# Designing a minibinder against GspF

The binder covers a surface of general secretion pathway protein GspF, from unclassified Ectothiorhodospiraceae, where an acidic helix with exposed nonpolar side chains meets a proline-containing loop, a second helix and the N-terminal segment.

Target sequence: MKYKNHPKSVEQYVKLVDDTLIDVEEFMACLEFDMDEPGEQLHILEPIAAVLTKMRAEMTDGSYLFGKDDLPFMDVANKLSQSLPFTQHLAVINETHIKGLDIEDD

Starting binder, 91 residues: SKLFRALVGLAIKSGASLGALLDILENADDYEDNEDAFVDAVREVIEDDLESYGYDIDDPSINIPTDEQIRAAYELAFGDESYEEFLRRLQ

Computed backbone of the complex, before any changes:
Amino acid sequence: MKYKNHPKSVEQYVKLVDDTLIDVEEFMACLEFDMDEPGEQLHILEPIAAVLTKMRAEMTDGSYLFGKDDLPFMDVANKLSQSLPFTQHLAVINETHIKGLDIEDD
Amino acid sequence: SKLFRALVGLAIKSGASLGALLDILENADDYEDNEDAFVDAVREVIEDDLESYGYDIDDPSINIPTDEQIRAAYELAFGDESYEEFLRRLQ
């Protein structure tokens, strides 16, 4: 991870997850509005939104746990980094999930 | 729309939230004849958004678009630039 470009508090992490989820949802809505055939991209995006929704809900109720493994969307995020506007956010979320917030770069 | 595609390209380049940039889309008429206002608004939105996540916007590793890249987005959105040329200028 590039430690300088990561959340340094729970509040920043939650904001990043929250805003990334909103981005995915707004991009899906804009694809339906602005493009003729959005179906394939929506199919890829819906699972990403589902993971972020689950994470965000767990952060709200206090059940969210940092993990050791890549989040389920990382294969897609890596393959589509030039095509999707939020893949950097997904990568930062993933690394924070694995490494936690107690990163020394401060 | 061409503006939407331009804003998506800037979000890919910078890592800024697309949602933050979509406020510009909602106010597109304010920028149609004012490229300088567009450039200033886009830069401010990107910098404020990245700072809100704890990012250090003065770090040279952060991909803040240059004025020229934001002008490329303007030319796609409001001018005659093609999407392919826009993507090339974002490189």

At the start, binder helix 1 lays F4, V8 and I12 across target F27, C30 and the loop around P85. Binder residues 17 to 19 hydrogen-bond to target D23. Binder helix 3 places Y53 near target L16 and H89, and the following loop meets the target's N-terminal segment.

All structures and binding outcomes here are computational estimates, and none has been measured.

## Round 1: R5Y

Does R5Y leave binding better or worse than in the starting design?

Result: Better, by prediction, and Y5 is carried forward. Binder R5, in helix 1, has no stable partner, whereas tyrosine grazes target D34. Binder I12 gains a backbone hydrogen bond to target Q88 and binder L18 meets target P85, while binder G15 loses its bond to target H89. The benefit may therefore be indirect.

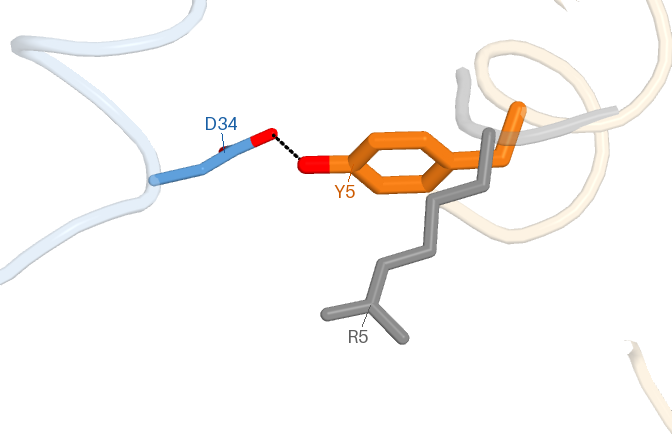
R5Y beside target D34, with the old side chain gray, the new one orange and the target blue. Here and below, any dashes link polar atoms that lie close in one sampled model; only those that persist from model to model count as bonds in the text.

## Round 2: L18Y

Can I order L18Y without worrying about losing binding?

Result: No, predicted binding drops sharply, so L18 stays. This helix 2 leucine rests against target F27 and P85 while its backbone bonds to target D23. The variant cannot be placed reliably; perhaps the larger ring fits poorly in this arrangement of the two proteins.

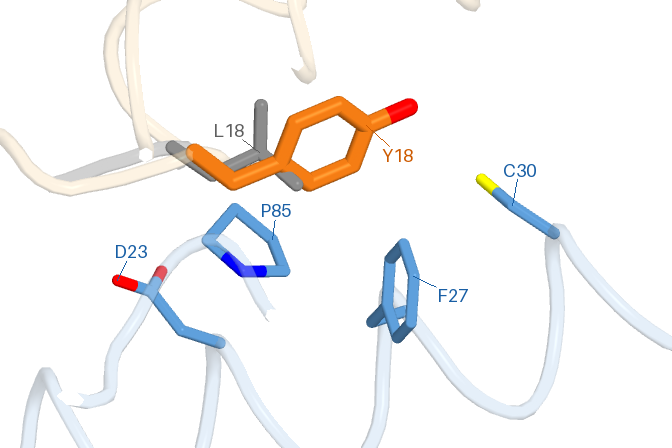
L18Y with target D23, F27, C30 and P85.

## Round 3: Y5K+V8E+Y53S+D56Y

Does this combination tend to improve or spoil binding?

Result: It is predicted to spoil it badly and is dropped. No dependable pose emerges. V8E puts a charge where valine touches nonpolar target F27 and P85, and Y53S removes a ring lying against target K15, L16, D19 and H89. Either could hurt, as could the other substitutions.

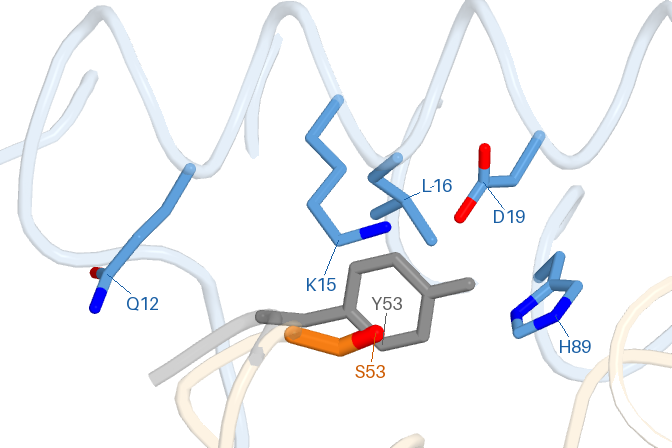
Y53S laid onto the earlier pose, with target K15, L16, D19 and H89.

## Round 4: Y5R+D23A

Is binding better or worse with Y5R+D23A than in the best design so far?

Result: Worse, as computed, so neither is kept. Binder position 5 loses its light touch on target D34, and binder G15 regains its bond to target H89. Binder position 23 has no lasting contact either way. Undoing round 1 could explain the loss, though D23A is not tested alone.

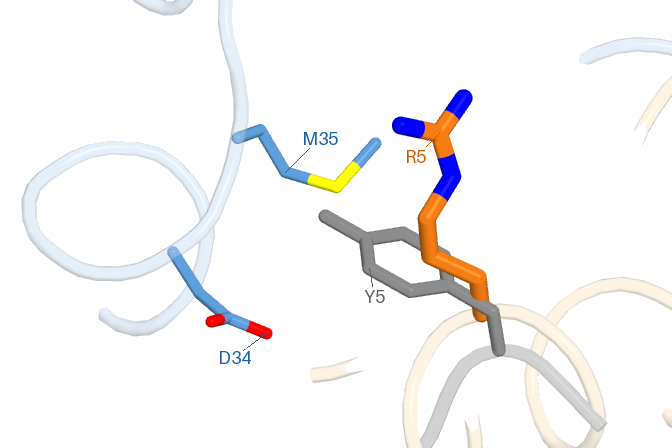
Y5R with target D34 and M35.

## Round 5: F4R+G54A

Can I make F4R+G54A without losing binding?

Result: No, a large loss is expected, and the pair is discarded. The variant's placement is uncertain. Arginine brings charge to where binder F4 covers target F27 and C30. Alanine may restrict the loop where binder G54 makes a backbone hydrogen bond to target K8. Their effects cannot be separated.

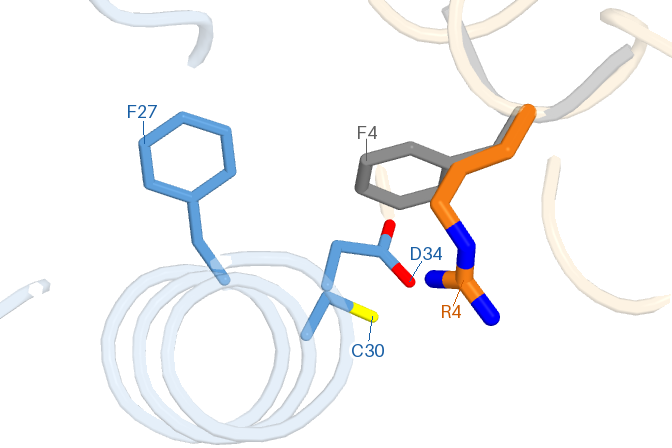
F4R laid onto the earlier pose, with target F27, C30 and D34.

## Round 6: D56E+I62V

Could you tell me whether D56E+I62V improves or spoils binding?

Result: It spoils predicted binding severely and is set aside. Both original loop residues meet target N5, binder D56 through a backbone hydrogen bond and binder I62 through packing. The substitutions are chemically mild, and without a reliable new pose the contacts do not explain the loss.

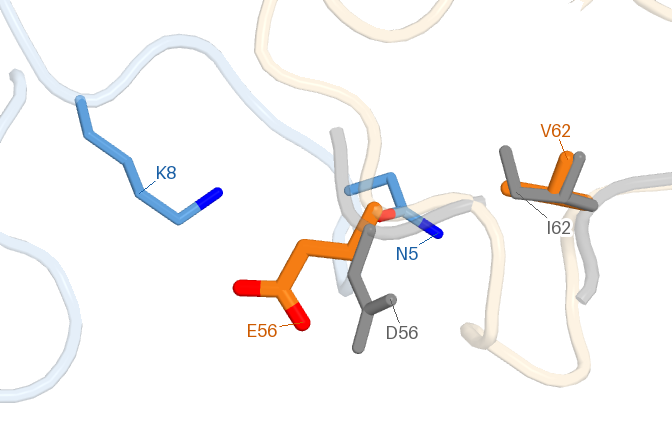
D56E+I62V laid onto the earlier pose, with target N5 and K8.

## Round 7: I12L+S14N+G15N+G19K

Do these substitutions leave binding better or worse?

Result: Far worse in the prediction, so none is kept. Binder I12 nestles against target residues 82 to 85, binder S14 and G15 brush target Q88, and binder G19 bonds to target D23. Different shapes and added bulk might disturb this fit, but no trustworthy pose shows how.

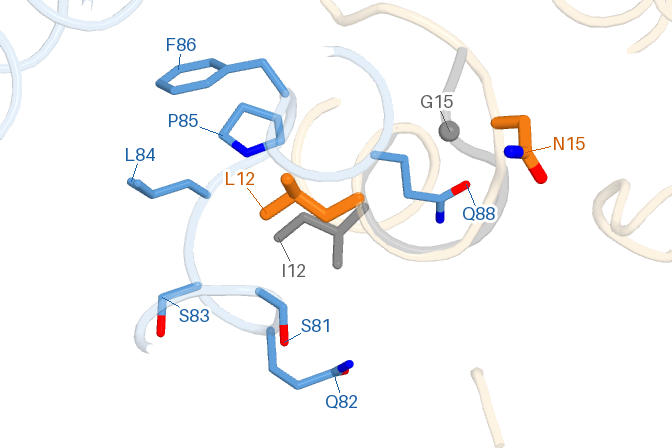
I12L and G15N laid onto the earlier pose, with target S81 to F86 and Q88.

## Round 8: Y5R+L10F+L18E+Y53F

Is this set safe to order?

Result: No, computed binding falls steeply, and the set is dropped. The pose is unresolved. L18E brings a carboxylate toward nonpolar target F27 and P85, Y53F removes the hydroxyl that bonds to target D19, and Y5R undoes round 1. Binder L10 has no regular target partner. No single cause is isolated.

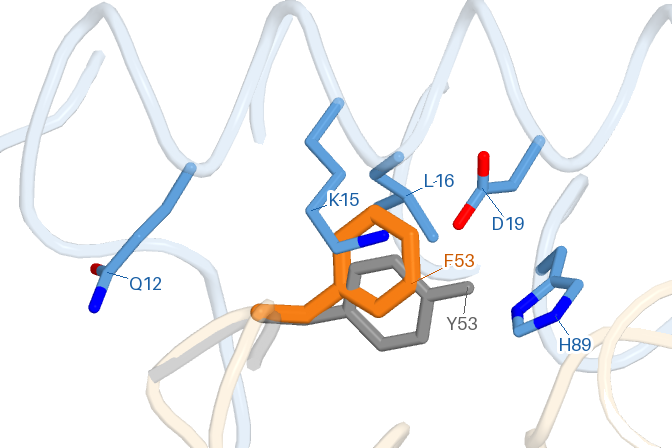
Y53F laid onto the earlier pose, with target K15, L16, D19 and H89.

## Round 9: I12Q+L22G+D49E+I62V

Does this group tend to help or harm binding?

Result: It is predicted to harm it greatly and is not retained. With no convincing pose, the reasons are tentative. I12Q makes the contact with the target's P85 loop more polar, L22G may destabilize binder helix 2, and D49E keeps a negative charge near target D19.

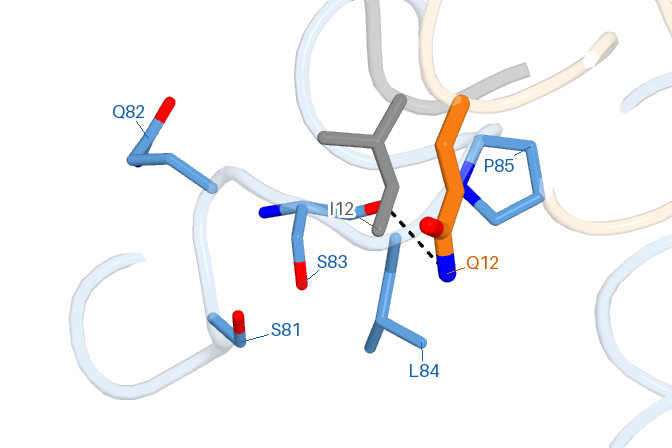
I12Q with target S81 to P85.

## Round 10: G19R

Does G19R bind better or worse than the best design so far?

Result: Worse, as modelled, so glycine stays. At the start of binder helix 2, arginine keeps the backbone bond to target D23, touches target I22 and forms a salt bridge with target D19. It also approaches positively charged target K15, and in this pose that repulsion may outweigh the gains.

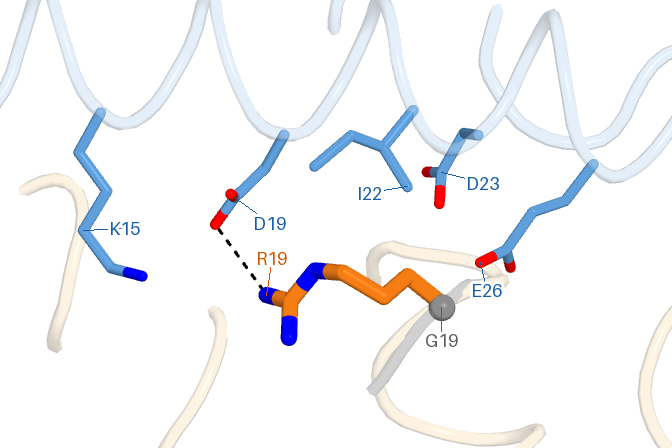
G19R with target K15, D19, I22, D23 and E26.

## Round 11: S17R

Can I order S17R and expect binding to hold?

Result: No, binding is expected to fall a long way, so serine stays. This binder loop residue hydrogen-bonds to target D23. Arginine's charge suits an aspartate, but its length may not suit the present spacing. The variant has no reliable pose to confirm this.

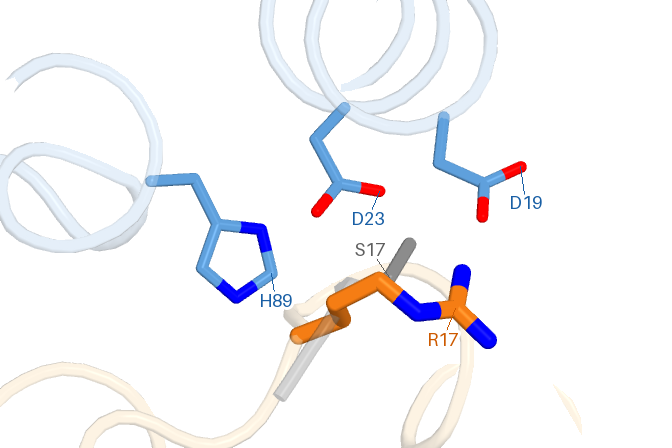
S17R with target D19, D23 and H89.

## Round 12: D56T

Would you say D56T improves or spoils binding?

Result: It spoils modelled binding badly, and D56 remains. The new pose is uncertain, and the old contact, a backbone bond to target N5, does not explain the loss. Aspartate may help shape the binder loop, which would also fit the losses in combinations containing D56Y and D56E.

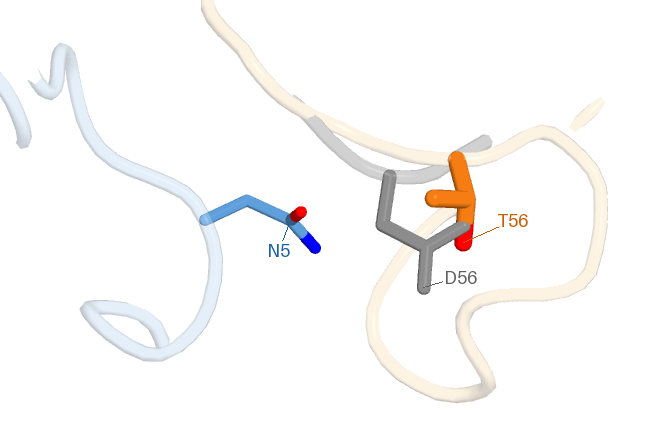
D56T laid onto the earlier pose, with target N5.

## Round 13: F4I+Y53I

Does F4I+Y53I leave binding better or worse?

Result: Far better, by prediction, and both are carried forward. The binder shifts on the target. Its position 4 moves from target F27 and C30 to D34. Its position 53 gives up target K15 and D19, keeps L16 and H89, and adds Q88 and V92, a partly nonpolar site that plausibly suits isoleucine.

Binder Y5 and V8 now reach target M35, and binder G15 pairs its backbone with that of target F86, although binder I12 loses its bond to target Q88. Binder D49 also escapes the like charge of target D19. The gain may come from this whole rearrangement, and neither substitution can be credited alone.

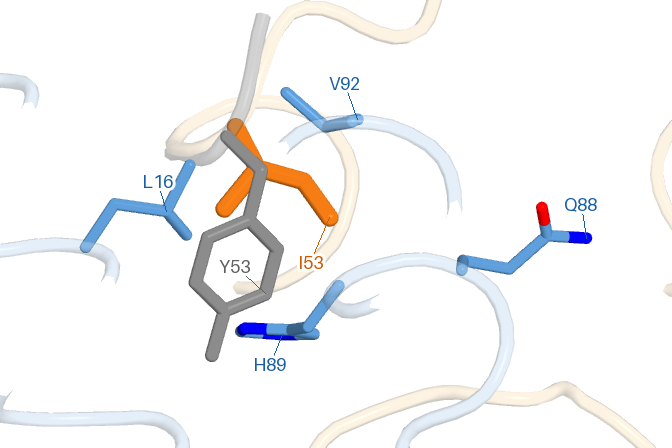
Y53I with the old binder laid onto the new pose, beside target L16, Q88, H89 and V92.

## Round 14: S17R+L18Y+G19R+Y55V

Can I order this combination without sacrificing binding?

Result: Yes, binding is predicted to improve, and all four are kept. Binder R17 trades serine's hydrogen bond for packing against target D23 and H89. Binder Y18 retains leucine's contacts and adds target E26 and C30. Binder R19 lies along target I22, D23 and E26, without the close approach to K15 seen in round 10. In the binder loop, V55 keeps target Y3 but gives up M1, Q88 and V92.

S17R, L18Y and G19R each lower predicted binding when tried alone in the earlier design. The shifted pose may accommodate them, or they may depend on one another or on Y55V.

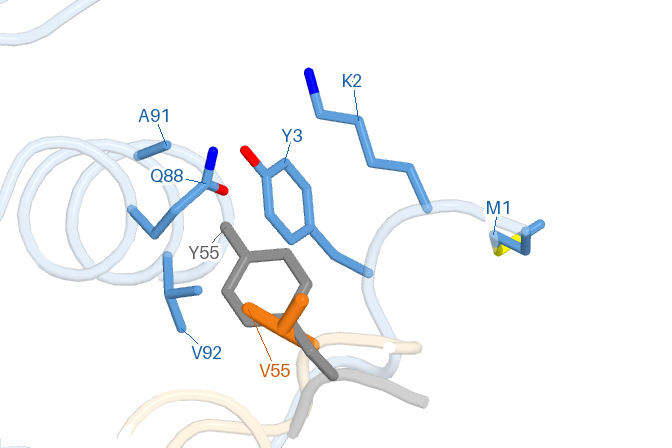
Y55V with target M1, Y3, Q88 and V92.

## Round 15: V8F

Does V8F tend to improve or spoil binding?

Result: It is computed to spoil it greatly, so V8 stays. Phenylalanine keeps valine's contacts with target F27 and M35 and adds C30, but binder I4 loses its own contact with that cysteine. The ring may crowd its neighbor on helix 1.

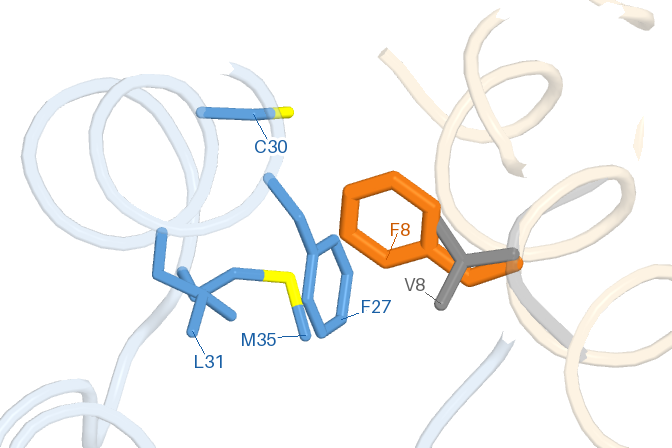
V8F with target F27, C30, L31 and M35.

## Round 16: A11E

Is binding better or worse with A11E?

Result: Far worse, as predicted, so A11 stays. This helix 1 alanine sits against target P85. The variant cannot be positioned with confidence, but glutamate is probably too large and too costly to bury against a proline ring.

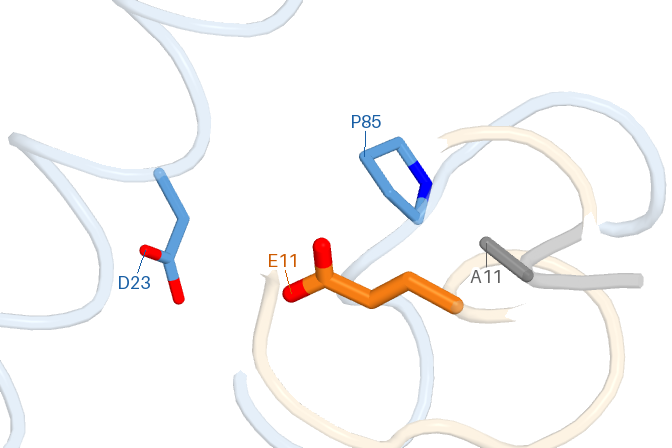
A11E with target D23 and P85.

## The final design: F4I+R5Y+S17R+L18Y+G19R+Y53I+Y55V

The overall best comes from round 14. It is predicted to bind far better than the start, with a confidently modelled interface.

Final sequence: SKLIYALVGLAIKSGARYRALLDILENADDYEDNEDAFVDAVREVIEDDLESIGVDIDDPSINIPTDEQIRAAYELAFGDESYEEFLRRLQ

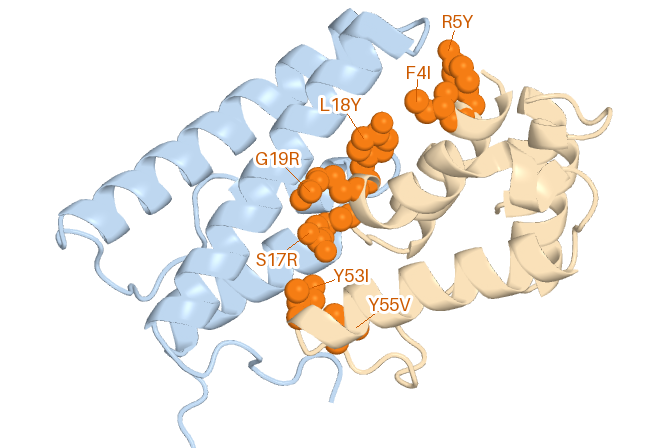
The whole final complex, with the target pale blue, the binder pale orange and side chains that differ from the start as orange spheres.

## What GspF wants from a binder

Along binder helix 1, the predictions favor small or branched nonpolar side chains: I4, V8, A11 and I12 cover target F27, C30, M35 and the P85 loop. Tyrosine is favored over arginine at binder position 5, where it meets target M35 and the backbone of D36. Avoid a large ring at binder position 8 or an acid at 11.

Binder G15 and A16 bond backbone to backbone with the target around F86, so small residues seem prudent there. Around target D23, the predictions favor long basic side chains flanking an aromatic one, binder R17, Y18 and R19. That preference appears only together with V55 in the shifted pose, so avoid assuming that these substitutions transfer singly.

At binder position 53, the predictions favor isoleucine, introduced together with I4, against target L16, Q88, H89 and V92. The following binder loop holds the target's N-terminal segment through backbone bonds from G54 and D56. The predictions favor keeping that aspartate, since even the similarly sized threonine brings a large expected loss.